# Reading a nanobody interface, one replacement at a time

The target is a DUF488 domain-containing protein from Candidatus Bipolaricaulota.

Target sequence: MALRQTYLSMKSKLPPGAETVLVMRGRGNDDLAPAEELFHEFSELKGEFVPGCGYPSAIHYAWEKSDYERRFRSQIRANPRALARLKELADRATTRDIFLICYEGEDKPCHRHLLLEIAQEEFGAIVDPRPFRPAGDPNSP

Starting nanobody, numbered sequentially along the chain: QVQLVESGGALVQPGGSLRLSCAASGFTLSTYSARWYRQAPGKEREWVAGMMILVGITSYEDSVKGRFTISRDDARNTVYLQMNSLKPEDTAVYYCNVRSDDDYWGQGTQVTVSS

Backbone model:
Amino acid sequence: MALRQTYLSMKSKLPPGAETVLVMRGRGNDDLAPAEELFHEFSELKGEFVPGCGYPSAIHYAWEKSDYERRFRSQIRANPRALARLKELADRATTRDIFLICYEGEDKPCHRHLLLEIAQEEFGAIVDPRPFRPAGDPNSP
Amino acid sequence: QVQLVESGGALVQPGGSLRLSCAASGFTLSTYSARWYRQAPGKEREWVAGMMILVGITSYEDSVKGRFTISRDDARNTVYLQMNSLKPEDTAVYYCNVRSDDDYWGQGTQVTVSS
């Protein structure tokens, strides 16, 4: 059992009884979502994206240009409520799969992946970062 | 002390292949995102490829997608960039970057693609 991840449109394909935690803003776990300043800057940078600028998508461009990874990690580590929430999830994930869920599909950077990394680094969480594949998917292990 | 050391840069002919290495010391690479950047003379440093997560997510600049592959060897604490079908426009100093609370860069390794 592990702390895991998927994206919103995959949520309906999870096994019955799978525990899900929505980590985008406004869905009950805002301490695990990007702070408003980072969120707004990221959104502005997405709007500045021009195809052909060297990045494969607006999301990749905004992620790199906002210094998102460092800023989000700093936000989480400076917030005792965020750390307490992650520790709770990490401890519970020893006996069940818990899926952190955001909007972006598996080919785009997203803060849910950083939360897995922080949980592992800070609390020794057992994590499974692999994409979830429904039963019968030919790419399933 | 945290250190990143790139190696593997060389002079190659167009269409050739190289594998760059970035060896990390002073920390465990597998818990951090890794990136490759490159800088040609007189140009700004540009992002080439990234490996964001423990496993599973790689991303590439459009002109290298399908030709370059980022990978990681946890036993050697090393990240790689496999570069195939090299073109003269790939000529640059290549840097690896690891980002956590701090921003770590290697010294760079020169790749020259020329006939």

All structures and binding effects here come from prediction, not from laboratory measurement.

## CDR2 and the helix around target E117

The first round pairs I53Y in the binder's CDR2 with S100G in CDR3. Under these replacements, predicted binding is far better. Y53 rests against target E117, as the isoleucine did, while position 100 only grazes target R70 and R73 either way. Nearby, binder L54 picks up target V127 and binder V55 picks up H113. The aromatic ring may help seat CDR2, though the two replacements cannot be judged separately. Both carry forward.

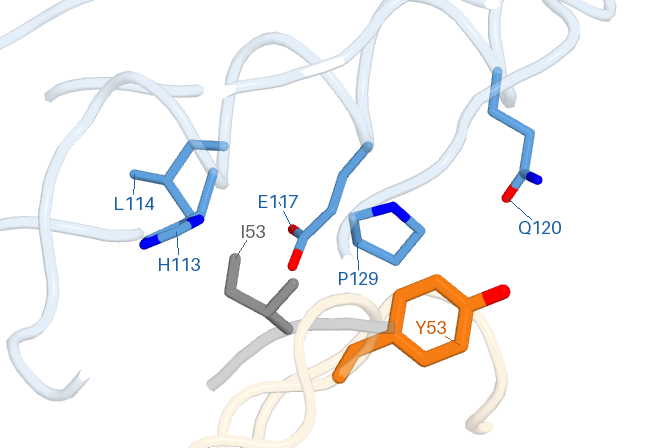
Binder I53Y near target H113, E117 and Q120, with the old side chain gray, the new one orange and target residues blue. Each close-up shows one of several predicted models, with close polar atoms joined by dashes; a bond that most other predictions lack is treated as absent in the text.

Next door comes L54W, and honestly, the prediction looks like a big step backward. Binder L54 nestles among target L116, E117, V127 and P129, a largely hydrophobic patch. With tryptophan, the model cannot place the binder reliably, so there are no new contacts to read. The double ring may simply be too bulky. Leucine stays.

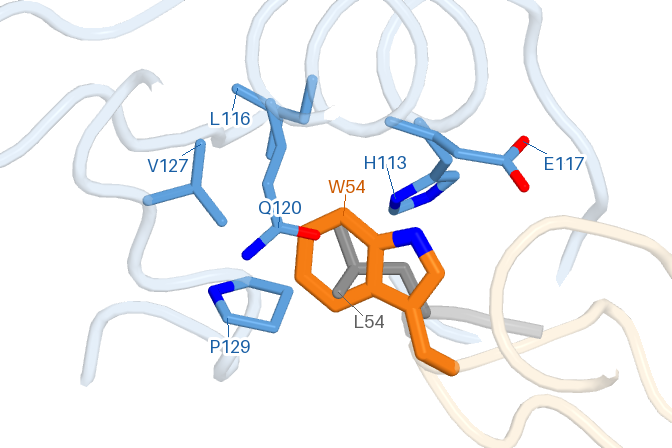
Binder L54W beside target L116, E117, V127 and P129.

## CDR3 and the target's charged helices

With R99A and D103Y, both in CDR3, the binder is expected to bind far less tightly. Binder R99 forms salt bridges with target E64 and D67, whereas D103 has no consistent partner at this stage. The mutant yields no trustworthy complex. Removing a positive charge from between two acids is a plausible cause, but the tyrosine may contribute. Neither is kept.

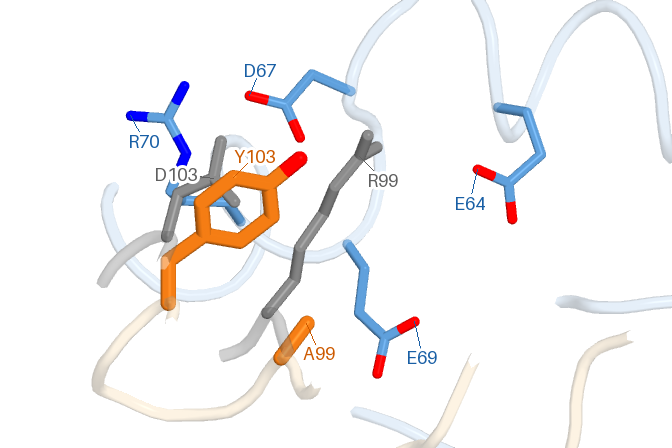
Binder R99A and D103Y with target E64, D67, E69 and R70.

The next round evaluates G100D with D102E, and the result is a much looser predicted binder than the best design so far. Where glycine only skimmed the target, D100 forms a salt bridge with target R77, but binder D101 loses its own bridge to that arginine. Position 102 makes no lasting contact in either form. The new acid seems to take over an existing partner, and it crowds more negative charge into an acidic loop. The pair is dropped.

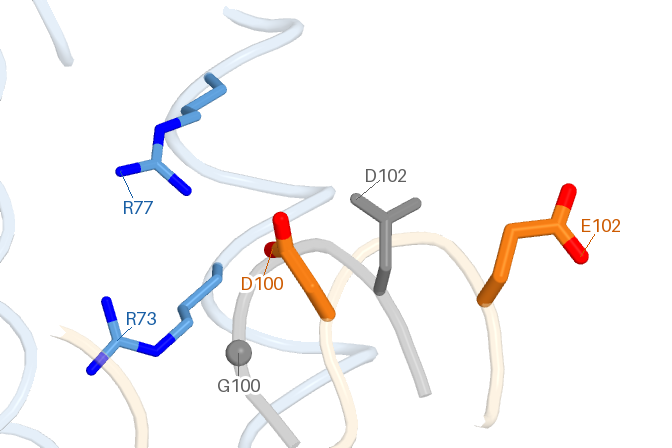
Binder G100D and D102E with target R73 and R77.

## Binder position 57 and the target loop at D107

Under Y32H in CDR1 and I57L in CDR2, modelled binding is better. Neither Y32 nor H32 holds a regular contact here. I57 touches target D107 and H113, while L57 lies along D107, K108 and P109; binder S59 also lets go of target H60. Leucine branches farther from the backbone than isoleucine, which may suit this loop, although an indirect effect of H32 is possible. Both join the best design so far.

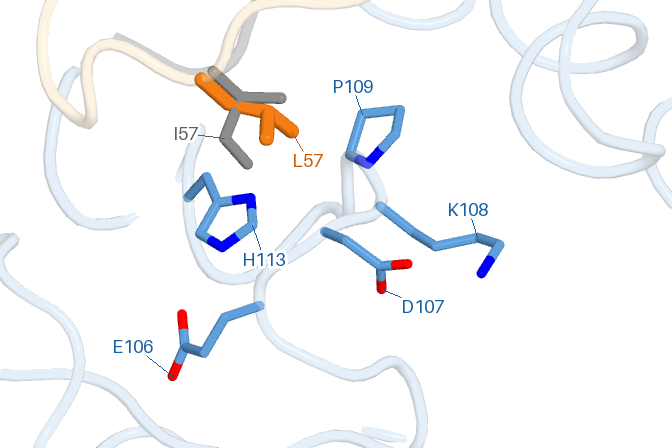
Binder I57L beside target D107, K108, P109 and H113.

L57K follows on its own, and it looks like a large step backward in the prediction. Lysine reaches target E106 and D107 but forms no salt bridge with either, and it gives up leucine's contacts with K108 and P109. Binder Y37 gains a hydrogen bond to target E64, while the binder's V55 loses target H113 and its D101 loses R73. Despite the nearby acids, this spot seems to favor a nonpolar side chain, so L57 remains.

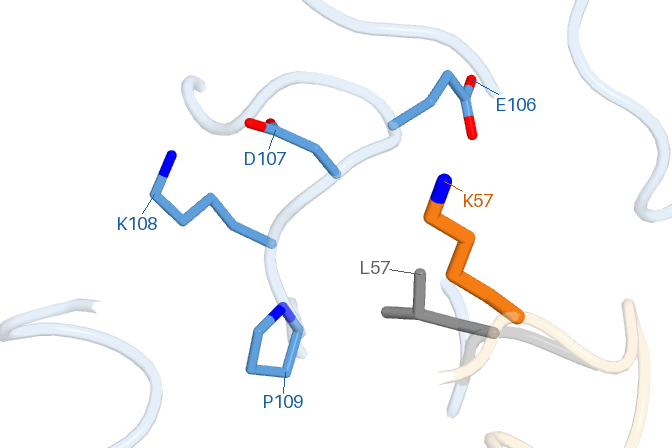
Binder L57K beside target E106, D107, K108 and P109.

## Across CDR1, CDR2 and CDR3

With Y53N and R99Y, expected binding is much weaker. In the best design so far, binder Y53 both leans on target E117 and hydrogen-bonds to E121; asparagine keeps only the first contact. Y99 lies against target E69 and R70, without arginine's salt bridges to E64 and D67. Each replacement removes a polar link, so either could be responsible, and both are discarded.

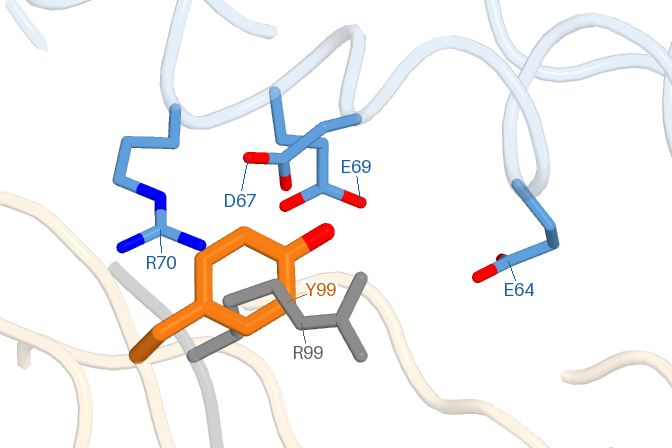
Binder R99Y among target E64, D67, E69 and R70.

Now L54V is evaluated, and the resulting binder is predicted to be far looser. Valine still touches target E117 and P129 and adds a backbone hydrogen bond to E117, but it no longer reaches L116 or V127. In the binder's framework, Y37 and S59 gain contacts, while D62 loses a backbone hydrogen bond to target G54. Valine is probably too short to cover the hydrophobic patch, and L54 is retained.

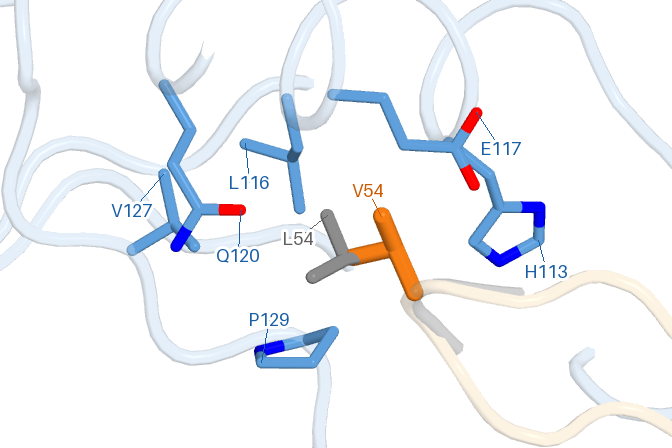
Binder L54V beside target L116, E117, V127 and P129.

Under S33K in CDR1 and D101S in CDR3, predicted binding is far worse. Binder S33 hydrogen-bonds to target E69, and D101 forms salt bridges with target R73 and R77, albeit near the like charge of E121. The model finds no convincing arrangement for the mutant. Lysine may be too long for serine's place, or the lost bridges may be decisive. Both original residues stay.

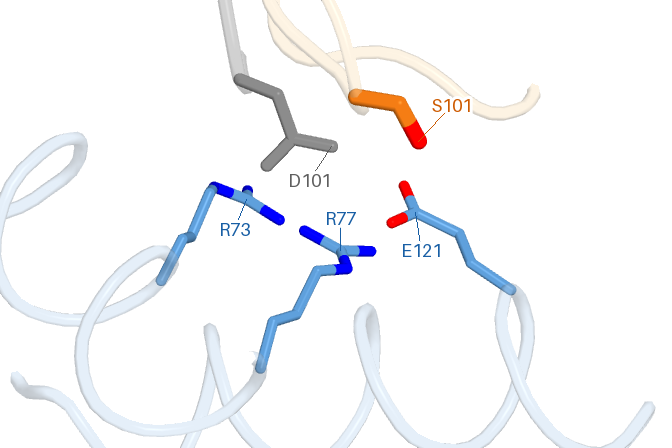
Binder D101S near target R73, R77 and E121.

Then comes Y53P, which looks like a step backward in the model. Proline keeps the contact with target E117 but cannot make tyrosine's hydrogen bond to E121, and binder D101 loses its salt bridge to target R73. Proline also offers less surface and restricts the backbone, either of which could unsettle CDR2. Y53 is kept.

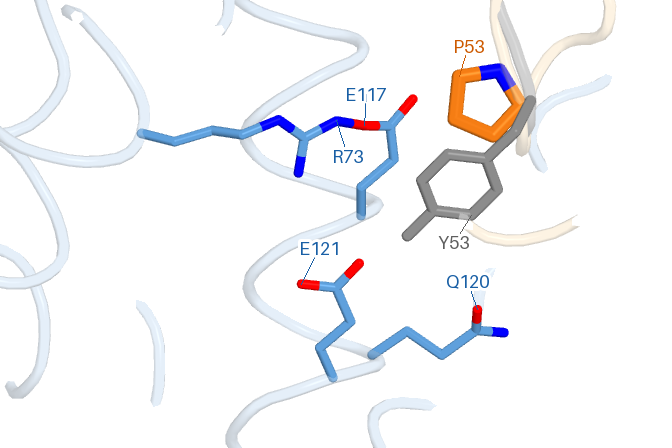
Binder Y53P near target R73, E117, Q120 and E121.

With T31Y in CDR1 and L54F in CDR2, the binder is expected to hold on far less tightly. Y31 settles against target E121, which threonine only brushed, but binder Y53 loses its hydrogen bond to that residue. F54 keeps target E117 and P129 and trades L116 and V127 for Q120, while binder M52 gains target W63. The ring may fit the patch poorly, or Y31 may crowd Y53. Neither goes forward.

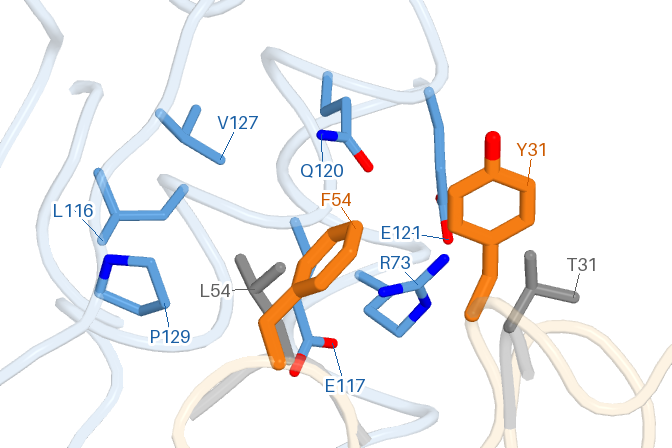
Binder L54F and T31Y near target L116, Q120, E121 and V127.

Back in CDR3, G100R is up for evaluation, and it gives a tighter predicted binder than the best design so far. Glycine hardly meets the target, whereas arginine stretches along target R73 and forms a salt bridge with E121. That comes with costs: R100 sits near the positive charges of R73 and R77, and binder R99 loses its bridge to target E64. The added packing and the pairing with E121 apparently outweigh them, and R100 is adopted.

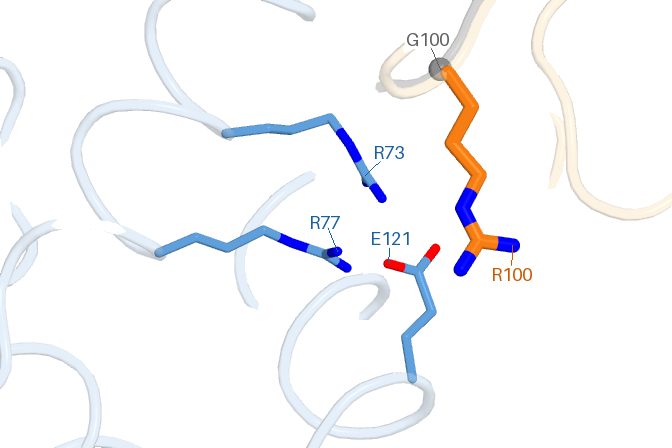
Binder G100R among target R73, R77 and E121.

Under L57S and R99I, computed binding is far worse. Serine abandons leucine's contacts with target D107, K108 and P109. Isoleucine still touches target R70, as R99 does, but cannot bridge to D67. Binder D103, which now pairs with R70 in the best design so far, loses that partner, though R100 adds a backbone hydrogen bond to target R73. With two sites weakened at once, the cause cannot be pinned on either. Both are set aside.

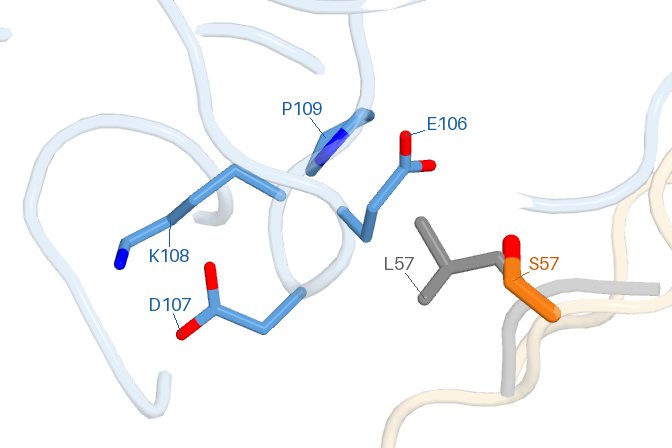
Binder L57S beside target E106, D107, K108 and P109.

Honestly, the next mutant, S33N with Y53F, looks like a wash in the prediction. N33 preserves serine's hydrogen bond to target E69 and adds one to E117. F53 stays against E117 but has no hydroxyl for E121, and binder D103 loses its salt bridge to target R70. Perhaps the ring matters more than the hydroxyl, or perhaps N33 makes up the difference. The best design so far keeps S33 and Y53.

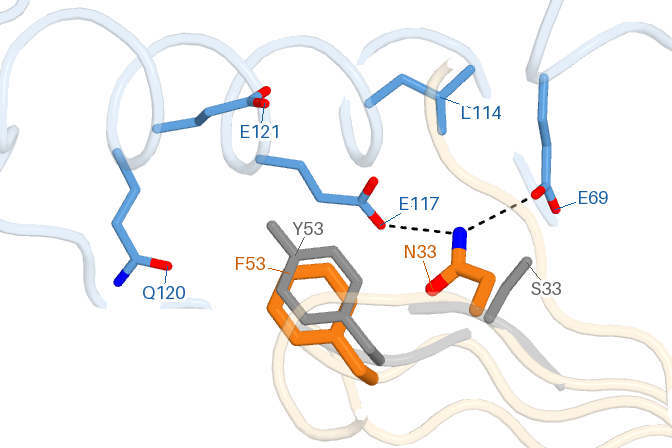
Binder S33N and Y53F near target E69, E117 and E121.

With L54H and R99N, the expected grip is much weaker. Histidine retains only target E117 from leucine's patch, and asparagine just skims D67 and R70, with no salt bridge. Binder R35 sits closer against target E64, but the binder's Y53, D101 and D103 each lose a contact. A polar ring probably suits the hydrophobic patch poorly, though the missing charge at 99 could matter as much. The pair is not kept.

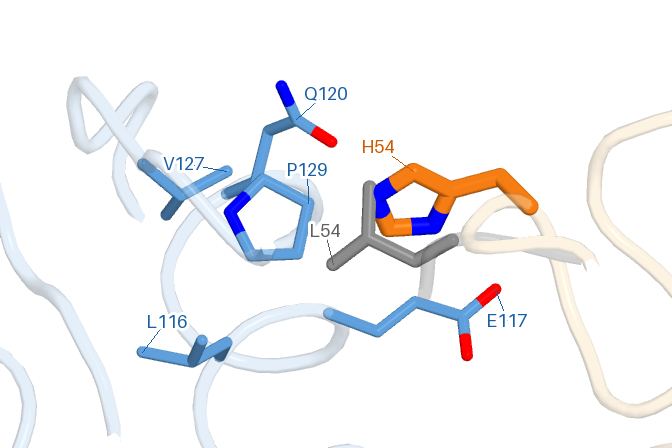
Binder L54H beside target L116, E117, V127 and P129.

R35K in CDR1 is evaluated together with L54I, and the model makes this a far looser binder. Binder R35 bridges both target E64 and E69, while lysine, with its smaller charged tip, holds only E64. I54 keeps target E117 and V127 and gains H113, but loses L116 and P129. Both replacements are chemically conservative, yet each gives up a partner, which suggests that shape matters at one or both sites. R35 and L54 remain.

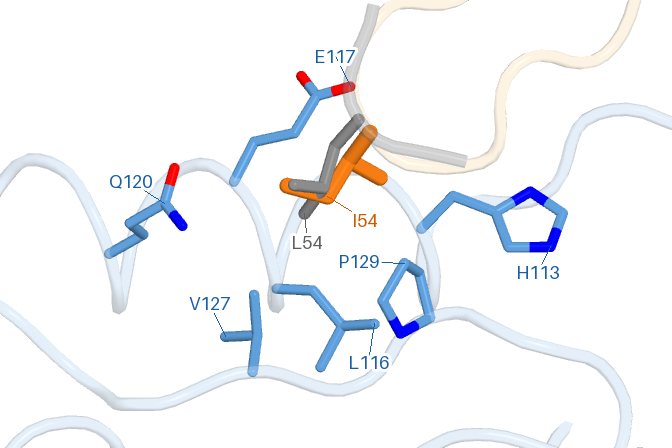
Binder L54I beside target H113, L116, V127 and P129.

## The whole interface

The best design overall is the one reached with G100R. It differs from the start by Y32H, I53Y, I57L and S100R, the last by way of glycine. Its modelled interface is confident, and it is predicted to bind far better than the starting nanobody.

Final sequence: QVQLVESGGALVQPGGSLRLSCAASGFTLSTHSARWYRQAPGKEREWVAGMMYLVGLTSYEDSVKGRFTISRDDARNTVYLQMNSLKPEDTAVYYCNVRRDDDYWGQGTQVTVSS

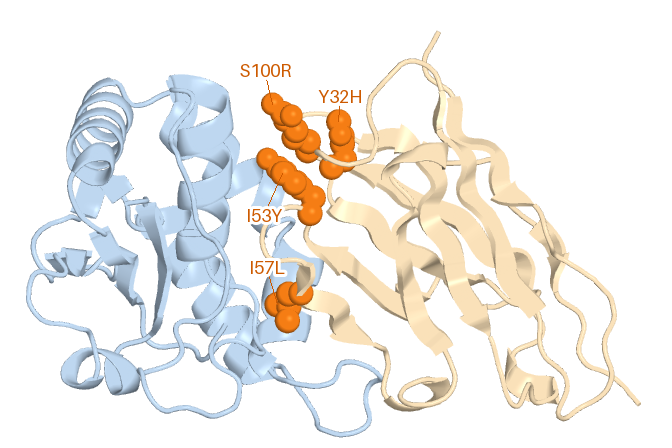
The final complex, with the target pale blue, the binder pale orange and side chains that differ from the start as orange spheres.

The predictions favor a closely fitted, largely nonpolar CDR2. Binder position 54 wants leucine against target L116, V127 and P129: tryptophan and valine each fare far worse alone, as do phenylalanine, histidine and isoleucine in pairs. Leucine also suits binder position 57, along target D107 to P109, and an aromatic ring appears to suit position 53, over target E117. Binder M52 and V55 add packing around target H113, and framework W47 lies against target Y55, P56 and E64, though these were never varied.

On the charged helices, the predictions favor matching each partner. Binder R35 spans target E64 and E69, beside a small hydrogen-bonding residue at 33. In CDR3, arginines at 99 and 100 meet target D67 and E121, while aspartates at 101 and 103 serve target R73, R77 and R70. Only R100 was tested alone, although every design lacking R99 is predicted to bind far worse.

The changes to avoid, by these predictions, are reshaping position 54, putting proline at 53 or lysine at 57 and, less certainly, removing paired charges or adding an acid that competes with D101.